# Reading a nanobody's interface with a YtzH-like protein

The target was a YtzH-like protein from the bacterial family Bacillaceae. Its modelled binding site was a helical surface mixing nonpolar, polar and charged side chains.

Target sequence: MTLTTNHLLTLLQDILHEQSSELQADVSEYQQIKRLVKTMMANNSISNETLLQLLPEIYNYGRLGENAQNMEELIHSNKDNIEQWLHAIDETTLQ

Starting nanobody (VHH) sequence: EVQLQASGGGLVQAGGSLRLSCAASGSTSNIVIMAWYRQSPGKERELVAKSIDGITFYADSVKGRFTISNDAAKNTVDLQMNSLKPEDTAVYYCNALLFIPGGGLGFFVDVWGQGTQVTVSS

This is the structural model for those sequences.
């Protein structure tokens, strides 16, 4: 079953929002962030230019989190970035 | 750096099968997506199949006949081609999408292997 673009973005949004709200994460969540970005790249499914330009940053965040010694610190240092990503996702899904 | 080596091409009669293999070497941890493309004379290079983490994508023209699979232990991606038609005659290219960290932002970039000729005779 092929997931729709909005479904993929909603999953990504949920992970990022929960991490930012709770300052907690586990390795599987970062692996899922990487997988969601890879899937959207493979689908060539994102038409919003702002979000497209942020995908490398979101992917890198997943890579860093997967190997992080202190996930709370990583989330905290990326709160402004996460808010930017969440905003771009909202703009894409509200269309 | 990542290097891609494609193999398995050849001449086959219509209705036959071939298995292509692409092996990646070098900084393979940077690979995000592996794919097969093909190009017939006088035509644009077209996607055949992509594979990411067990999720597969196929061009409509090959669905049900071709299967992409990867072996993470060997860093290979294979393309099993069944029920071949003369229209499948092309040079087949292995492709990898890489993520390059650095410069603060990182970026995605494509790497291409050398092509392998598949010829399907009627």
């Amino acid at each position: 079953m092929t997931l729709t673009t909005n479904h993929l973005l909603t999953l990504l949004q949920d992970i990022l929002h929960e991490q930012s709200s709770e300052l907690q994460a586990d390795v599987s969540e970062y692996q899922q962030i990487k997988r969601l970005v890879k899937t959207m790249m493979a689908n060539n499914s994102i038409s919003n230019e702002t979000l497209l330009q942020l995908l490398p940053e979101i992917y890198n965040y997943g890579r860093l989190g997967e190997n992080a010694q202190n996930m709370e610190e990583l989330i905290h240092s990326n709160k402004d970035n996460i808010e930017q990503w969440l905003h771009a996702i909202d703009e894409t899904t509200l269309q | 750096e990542v290097q891609l080596q494609a193999s398995g091409g050849g001449l086959v009669q219509a209705g036959g099968s071939l298995r292509l293999s692409c092996a990646a070497s070098g900084s393979t941890s940077n690979i995000v997506i592996m794919a097969w493309y093909r190009q017939s004379p006088g035509k644009e290079r077209e996607l055949v199949a992509k594979s990411i983490d067990g999720i597969t994508f196929y061009a409509d023209s090959v669905k049900g006949r071709f299967t992409i699979s990867n072996d993470a232990a060997k860093n290979t991606v294979d393309l099993q081609m069944n029920s071949l038609k003369p229209e499948d005659t092309a040079v087949y290219y292995c492709n990898a999408l890489l993520f390059i960290p650095g410069g603060g932002l990182g970026f995605f970039v494509d790497v291409w292997g050398q092509g392998t000729q598949v010829t399907v005779s009627s």

All structures and binding effects described here were computed by a predictive model, and none was measured at the bench. Numbering runs sequentially along each chain rather than by an antibody scheme. Every replacement was made in the binder, in its loops CDR1, CDR2 and CDR3. Each variant was compared with the baseline, the best design up to that point.

## The CDR1 loop

The first variant carried p.Asn30Asp. The starting nanobody could not be placed reliably on the target, so its Asn30 had no assignable partners. The replacement was predicted to be advantageous and became the baseline. Asp30 made no consistent contact with the target, leaving the gain unexplained.

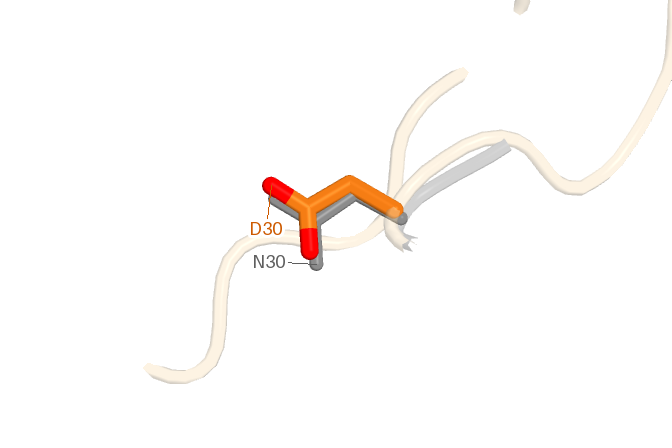
The binder's p.Asn30Asp is shown with the old side chain gray and the new one orange; target residues, blue in close-ups, were too distant to draw. Each close-up shows one of several predicted models, with close polar atoms joined by dashes; the text goes by what most predictions agree on, which may be fewer bonds.

## CDR3 and CDR2 against the helices

In CDR3, p.Leu97Phe + p.Phe108Val changed two residues resting on target Met41, with Phe108 also reaching target Pro56 and Tyr59. The pair was predicted to be severely damaging, and no dependable binding arrangement remained. Crowding at position 97 or a cavity at 108 could have been responsible.

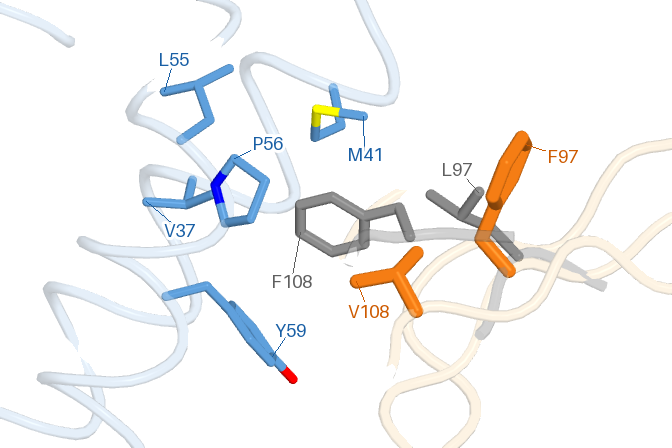
The replacements p.Leu97Phe + p.Phe108Val are overlaid on the baseline pose beside target Val37, Met41, Leu55, Pro56 and Tyr59.

Next came p.Asp53Val + p.Ile55Pro + p.Phe107Tyr + p.Phe108Tyr. In CDR2, Asp53 had formed salt bridges with target Arg35 and Lys38, while Ile55 had no regular partner. In CDR3, Phe107 had grazed target Pro56, and Phe108 had covered target Met41, Pro56 and Tyr59. This variant was predicted to be highly damaging, and its placement became uncertain. Lost charge pairing and disturbed packing were both plausible causes.

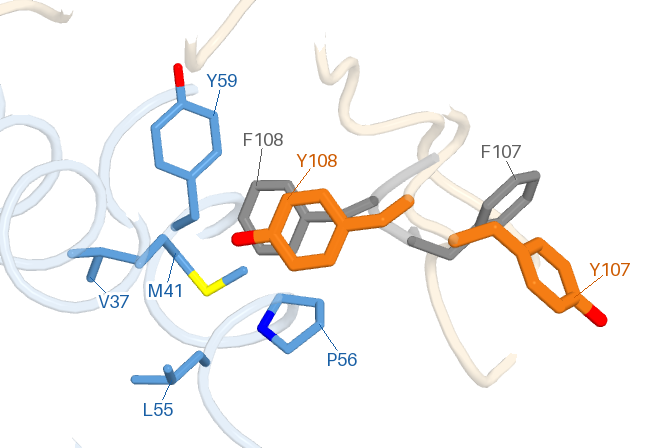
The replacements p.Phe107Tyr + p.Phe108Tyr are overlaid on the baseline pose near target Met41, Pro56 and Tyr59.

The combination p.Phe57Met + p.Leu105Pro + p.Phe107Thr + p.Phe108Leu altered the same CDR3 phenylalanines. It also replaced binder Phe57, which lay against target Ala42 and Asn43, and binder Leu105, which leaned on target Glu57. The predicted effect was severely damaging, with no convincing complex. Removing three aromatic rings may have cost too much packing surface, although the proline could also have distorted CDR3.

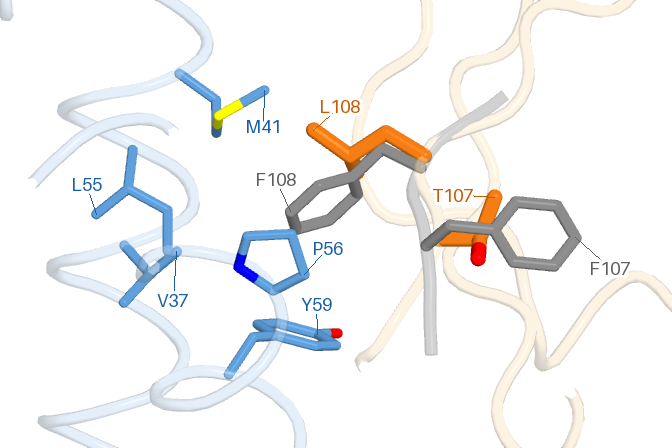
The replacements p.Phe107Thr + p.Phe108Leu are superimposed on the baseline pose near target Met41, Pro56 and Tyr59.

The single replacement p.Phe99Leu changed a CDR3 ring that spanned target Pro56, Tyr59, Asn60 and Arg63. It was predicted to be strongly damaging. The nanobody no longer settled reliably on the target, suggesting that this baseline depended on the ring's broad, flat face.

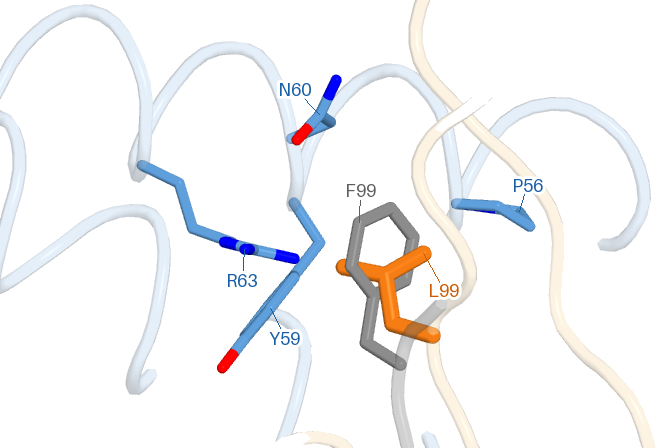
The binder's p.Phe99Leu is shown with target Pro56, Tyr59, Asn60 and Arg63.

## Around the rim and centre of the interface

In CDR1, p.Ser29Glu added a negative charge where serine had no lasting target contact. It was predicted to be tolerated, with essentially no change, and the baseline was kept. Glu29 found no partner either, which probably explained the indifference.

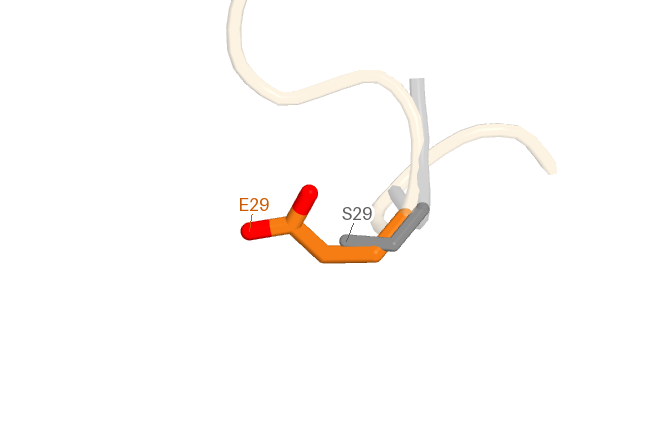
The binder's p.Ser29Glu is shown with no target residue near enough to draw.

The variant p.Ile55Leu + p.Leu97Tyr + p.Phe99Leu + p.Phe108Tyr changed the unengaged Ile55 along with the CDR3 residues that together covered target Met41, Pro56, Tyr59, Asn60 and Arg63. It was predicted to be severely damaging and gave no trustworthy placement. Because p.Phe99Leu alone had done likewise, this said little about the other replacements.

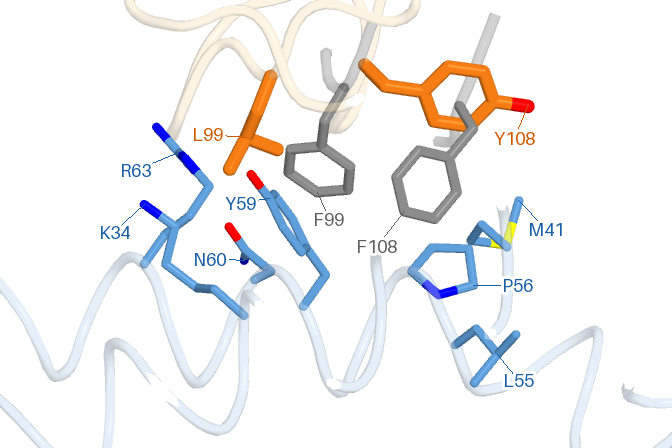
The replacements p.Phe99Leu + p.Phe108Tyr are overlaid on the baseline pose near target Met41, Pro56, Tyr59 and Arg63.

Within CDR2, p.Ile52Val + p.Ile55Ser shortened Ile52, which rested on target Lys38 and Ala42, and made the unengaged position 55 polar. Predicted to be advantageous, the pair entered the baseline. Val52 kept the contact with target Lys38 but not Ala42, and Ser55 stayed free. Serine may have suited an exposed position better, but neither replacement was tested alone.

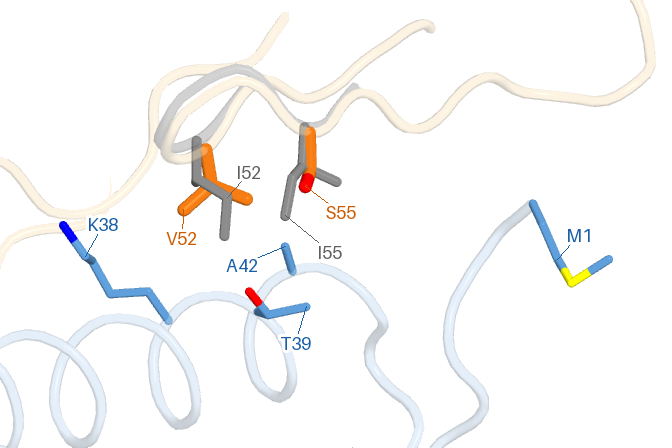
The binder's p.Ile52Val + p.Ile55Ser is shown near target Lys38, Thr39 and Ala42.

## CDR3 around target Pro56

With p.Leu105Gly + p.Phe107Tyr, the binder exchanged a leucine lying on target Glu57 and a phenylalanine brushing target Pro56. The result was predicted to be advantageous, and both were carried forward. Gly105 lightly touched target Pro56 and Asn60, while Tyr107 still only brushed Pro56. These faint contacts did not explain the gain, though glycine might have eased the loop's turn.

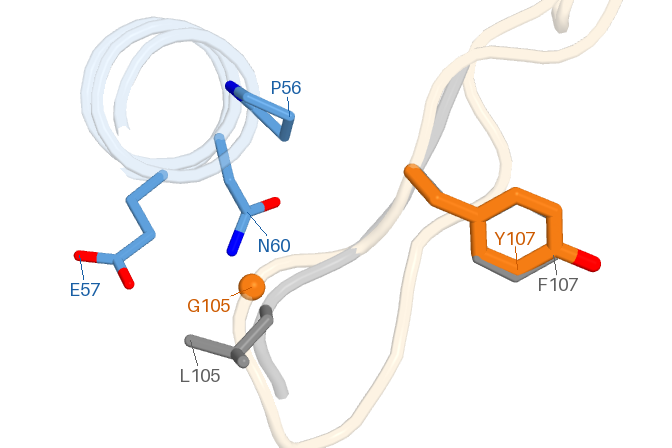
The binder's p.Leu105Gly + p.Phe107Tyr is shown beside target Pro56, Glu57 and Asn60.

On its own, p.Phe108Tyr added a hydroxyl to the ring seated among target Met41, Leu55, Pro56 and Tyr59. This was predicted to be severely damaging, and the binding arrangement became unreliable. That largely nonpolar patch probably offered neither room nor a hydrogen-bond partner for the hydroxyl.

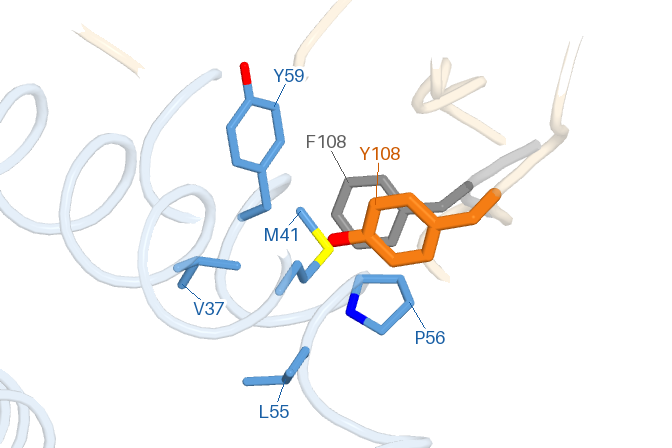
The binder's p.Phe108Tyr is shown among target Val37, Met41, Leu55, Pro56 and Tyr59.

Then p.Phe99Leu was tried on the updated baseline, where Phe99 still covered target Pro56, Tyr59, Asn60 and Arg63. It was again predicted to be strongly damaging. Leu99 reached the same partners, but binder Pro101 lost target Arg63, while binder Val52 regained target Ala42. Leucine presumably packed less closely here, since touching the same residues need not mean fitting them equally well.

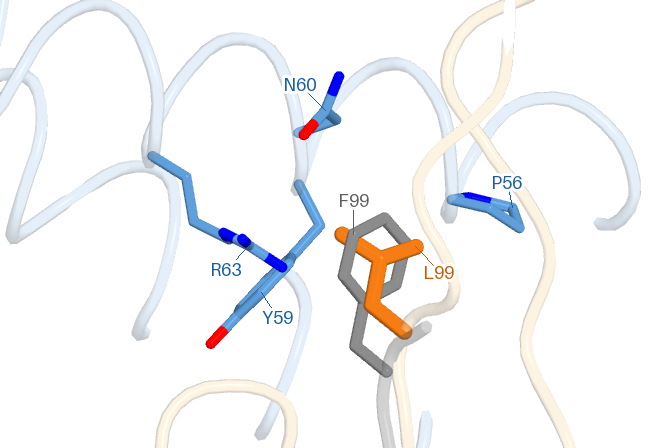
The binder's p.Phe99Leu appears against target Pro56, Tyr59, Asn60 and Arg63.

## The span between target Lys38 and Tyr59

The variant p.Val32Ile + p.Val52Asp + p.Gly105Leu + p.Phe108Val involved all three loops. Binder Val32 had bridged target Lys38 and Tyr59, and Val52 had rested on that lysine. Gly105 had skimmed target Pro56 and Asn60, and Phe108 had filled the nonpolar patch. The set was predicted to be highly damaging, leaving no credible placement. Losing the ring at 108 was a likely contributor, though not an isolated one.

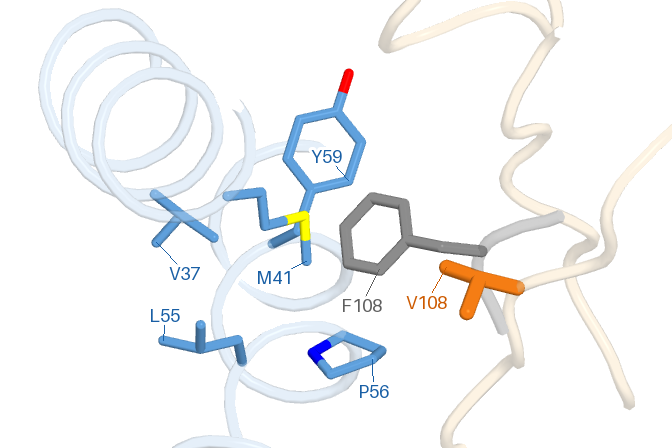
The binder's p.Phe108Val is shown with target Val37, Met41, Leu55, Pro56 and Tyr59.

The variant p.Val32Leu + p.Phe57Ile + p.Gly105Arg + p.Gly106Pro revisited Val32 and Gly105. It also replaced binder Phe57, then resting on target Ala42, and binder Gly106, which skimmed target Pro56. The set was predicted to be advantageous and became the baseline.

Leu32 and Ile57 kept their predecessors' partners, Arg105 grazed target Glu57, and Pro106 settled against target Pro56, Glu57 and Asn60. Elsewhere, binder Val52 gained target Ala42 and binder Pro101 lost target Arg63. Proline may have added packing while stiffening CDR3, but the gain belonged to the whole set.

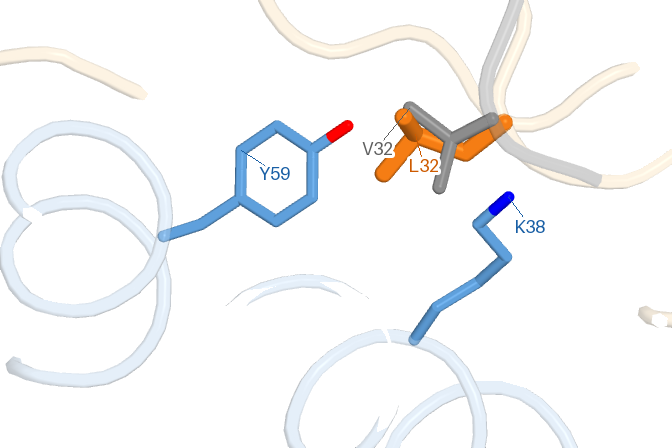
The binder's p.Val32Leu is shown beside target Lys38 and Tyr59.

## Outer loop positions and the CDR3 rings

Back in CDR1, p.Ser29Glu was repeated, with Ser29 still lacking a stable partner. It was predicted to be tolerated, made no appreciable difference and was not retained. Glu29 again stayed unengaged.

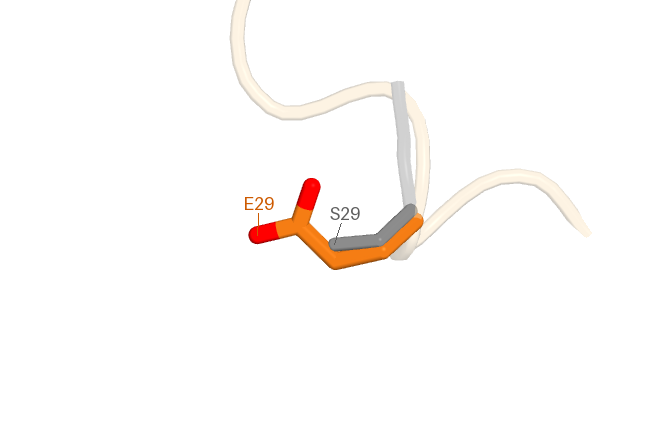
The binder's p.Ser29Glu appears with no target residue in drawing range.

In p.Val52Trp + p.Phe108Leu, the binder's valine had contacted target Lys38 and Ala42, and its phenylalanine target Val37, Met41, Leu55, Pro56 and Tyr59. The pair was predicted to be damaging and was set aside. Trp52 kept valine's partners and added packing and a hydrogen bond with target Thr39, but Leu108 reached only target Met41 and Pro56. Binder Lys50 also lost its packing on target Ala42, as did binder Leu97 on target Met41. These losses apparently outweighed the new contacts.

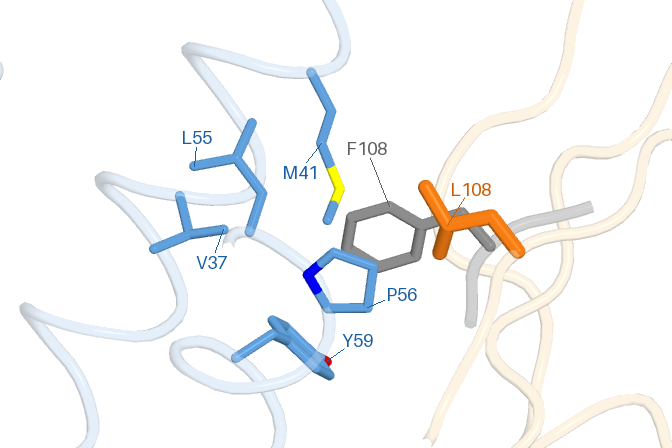
The binder's p.Phe108Leu is shown among target Val37, Met41, Leu55, Pro56 and Tyr59.

The pair p.Gly54Glu + p.Phe99Leu changed a CDR2 glycine without regular partners and the ring covering target Pro56, Tyr59, Asn60 and Arg63. It was predicted to be tolerated, about level with the baseline, which stayed in place. Glu54 made no stable contact, and Leu99 lost only target Arg63. The remodelled CDR3 may have depended less on Phe99, although compensation by Glu54 could not be excluded.

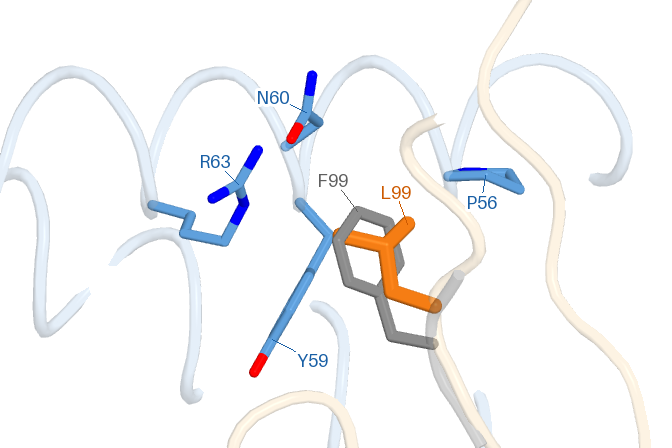
The binder's p.Phe99Leu is drawn with target Pro56, Tyr59, Asn60 and Arg63.

At the same unengaged glycine, p.Gly54Asp introduced a shorter acidic side chain. It was predicted to be tolerated, with no clear change, and was not adopted. Asp54 formed no persistent contact, consistent with a position outside the interface.

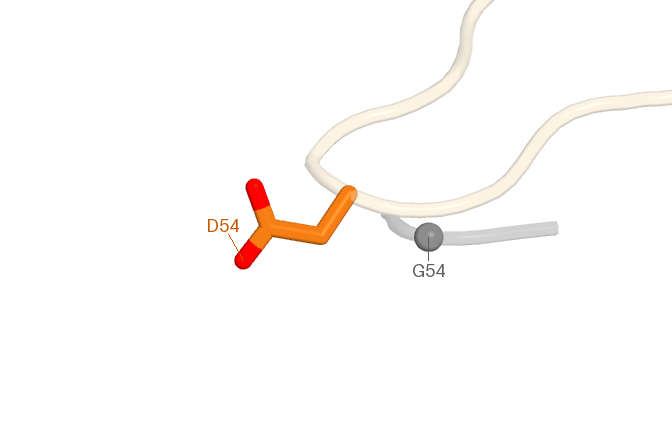
The binder's p.Gly54Asp is shown with no target residue close enough to draw.

## The interface as a whole

The best design carried p.Asn30Asp + p.Val32Leu + p.Ile52Val + p.Ile55Ser + p.Phe57Ile + p.Leu105Arg + p.Gly106Pro + p.Phe107Tyr. Together these were predicted to be highly advantageous relative to the start, and the interface was modelled with confidence.

Final sequence: EVQLQASGGGLVQAGGSLRLSCAASGSTSDILIMAWYRQSPGKERELVAKSVDGSTIYADSVKGRFTISNDAAKNTVDLQMNSLKPEDTAVYYCNALLFIPGGGRPYFVDVWGQGTQVTVSS

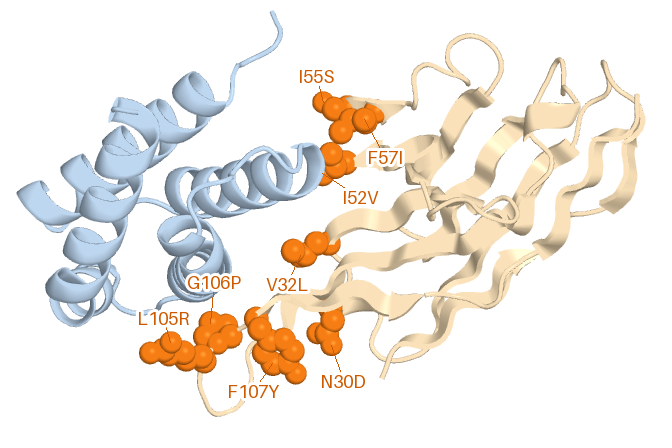
The final complex is shown with the target pale blue, the binder pale orange and the side chains that differ from the start as orange spheres.

The predictions favored a nonpolar CDR3 core. Binder Phe108 sat against target Val37, Met41, Leu55, Pro56 and Tyr59, supported by binder Leu97 on Met41. Binder Phe99 covered target Pro56, Tyr59, Asn60 and Arg63, while binder Pro106 lay against target Pro56, Glu57 and Asn60. Phenylalanine was the safer choice at 99, since leucine was tolerated only on the final baseline and alongside Glu54.

Around target Lys38, Met41 and Ala42, the favored design used aliphatic side chains at binder positions 32, 33, 52 and 57. Binder Asp53 supplied a salt bridge to target Lys38, and binder Lys50 a hydrogen bond to the backbone of target Ala42. Binder Asp30 was favored for reasons the contacts did not reveal, whereas acidic residues at 29 and 54 brought no evident benefit.

Above all, the predictions argued against shrinking Phe108 or adding a hydroxyl to it. Every variant that replaced it was predicted to be damaging, although only tyrosine was tested alone.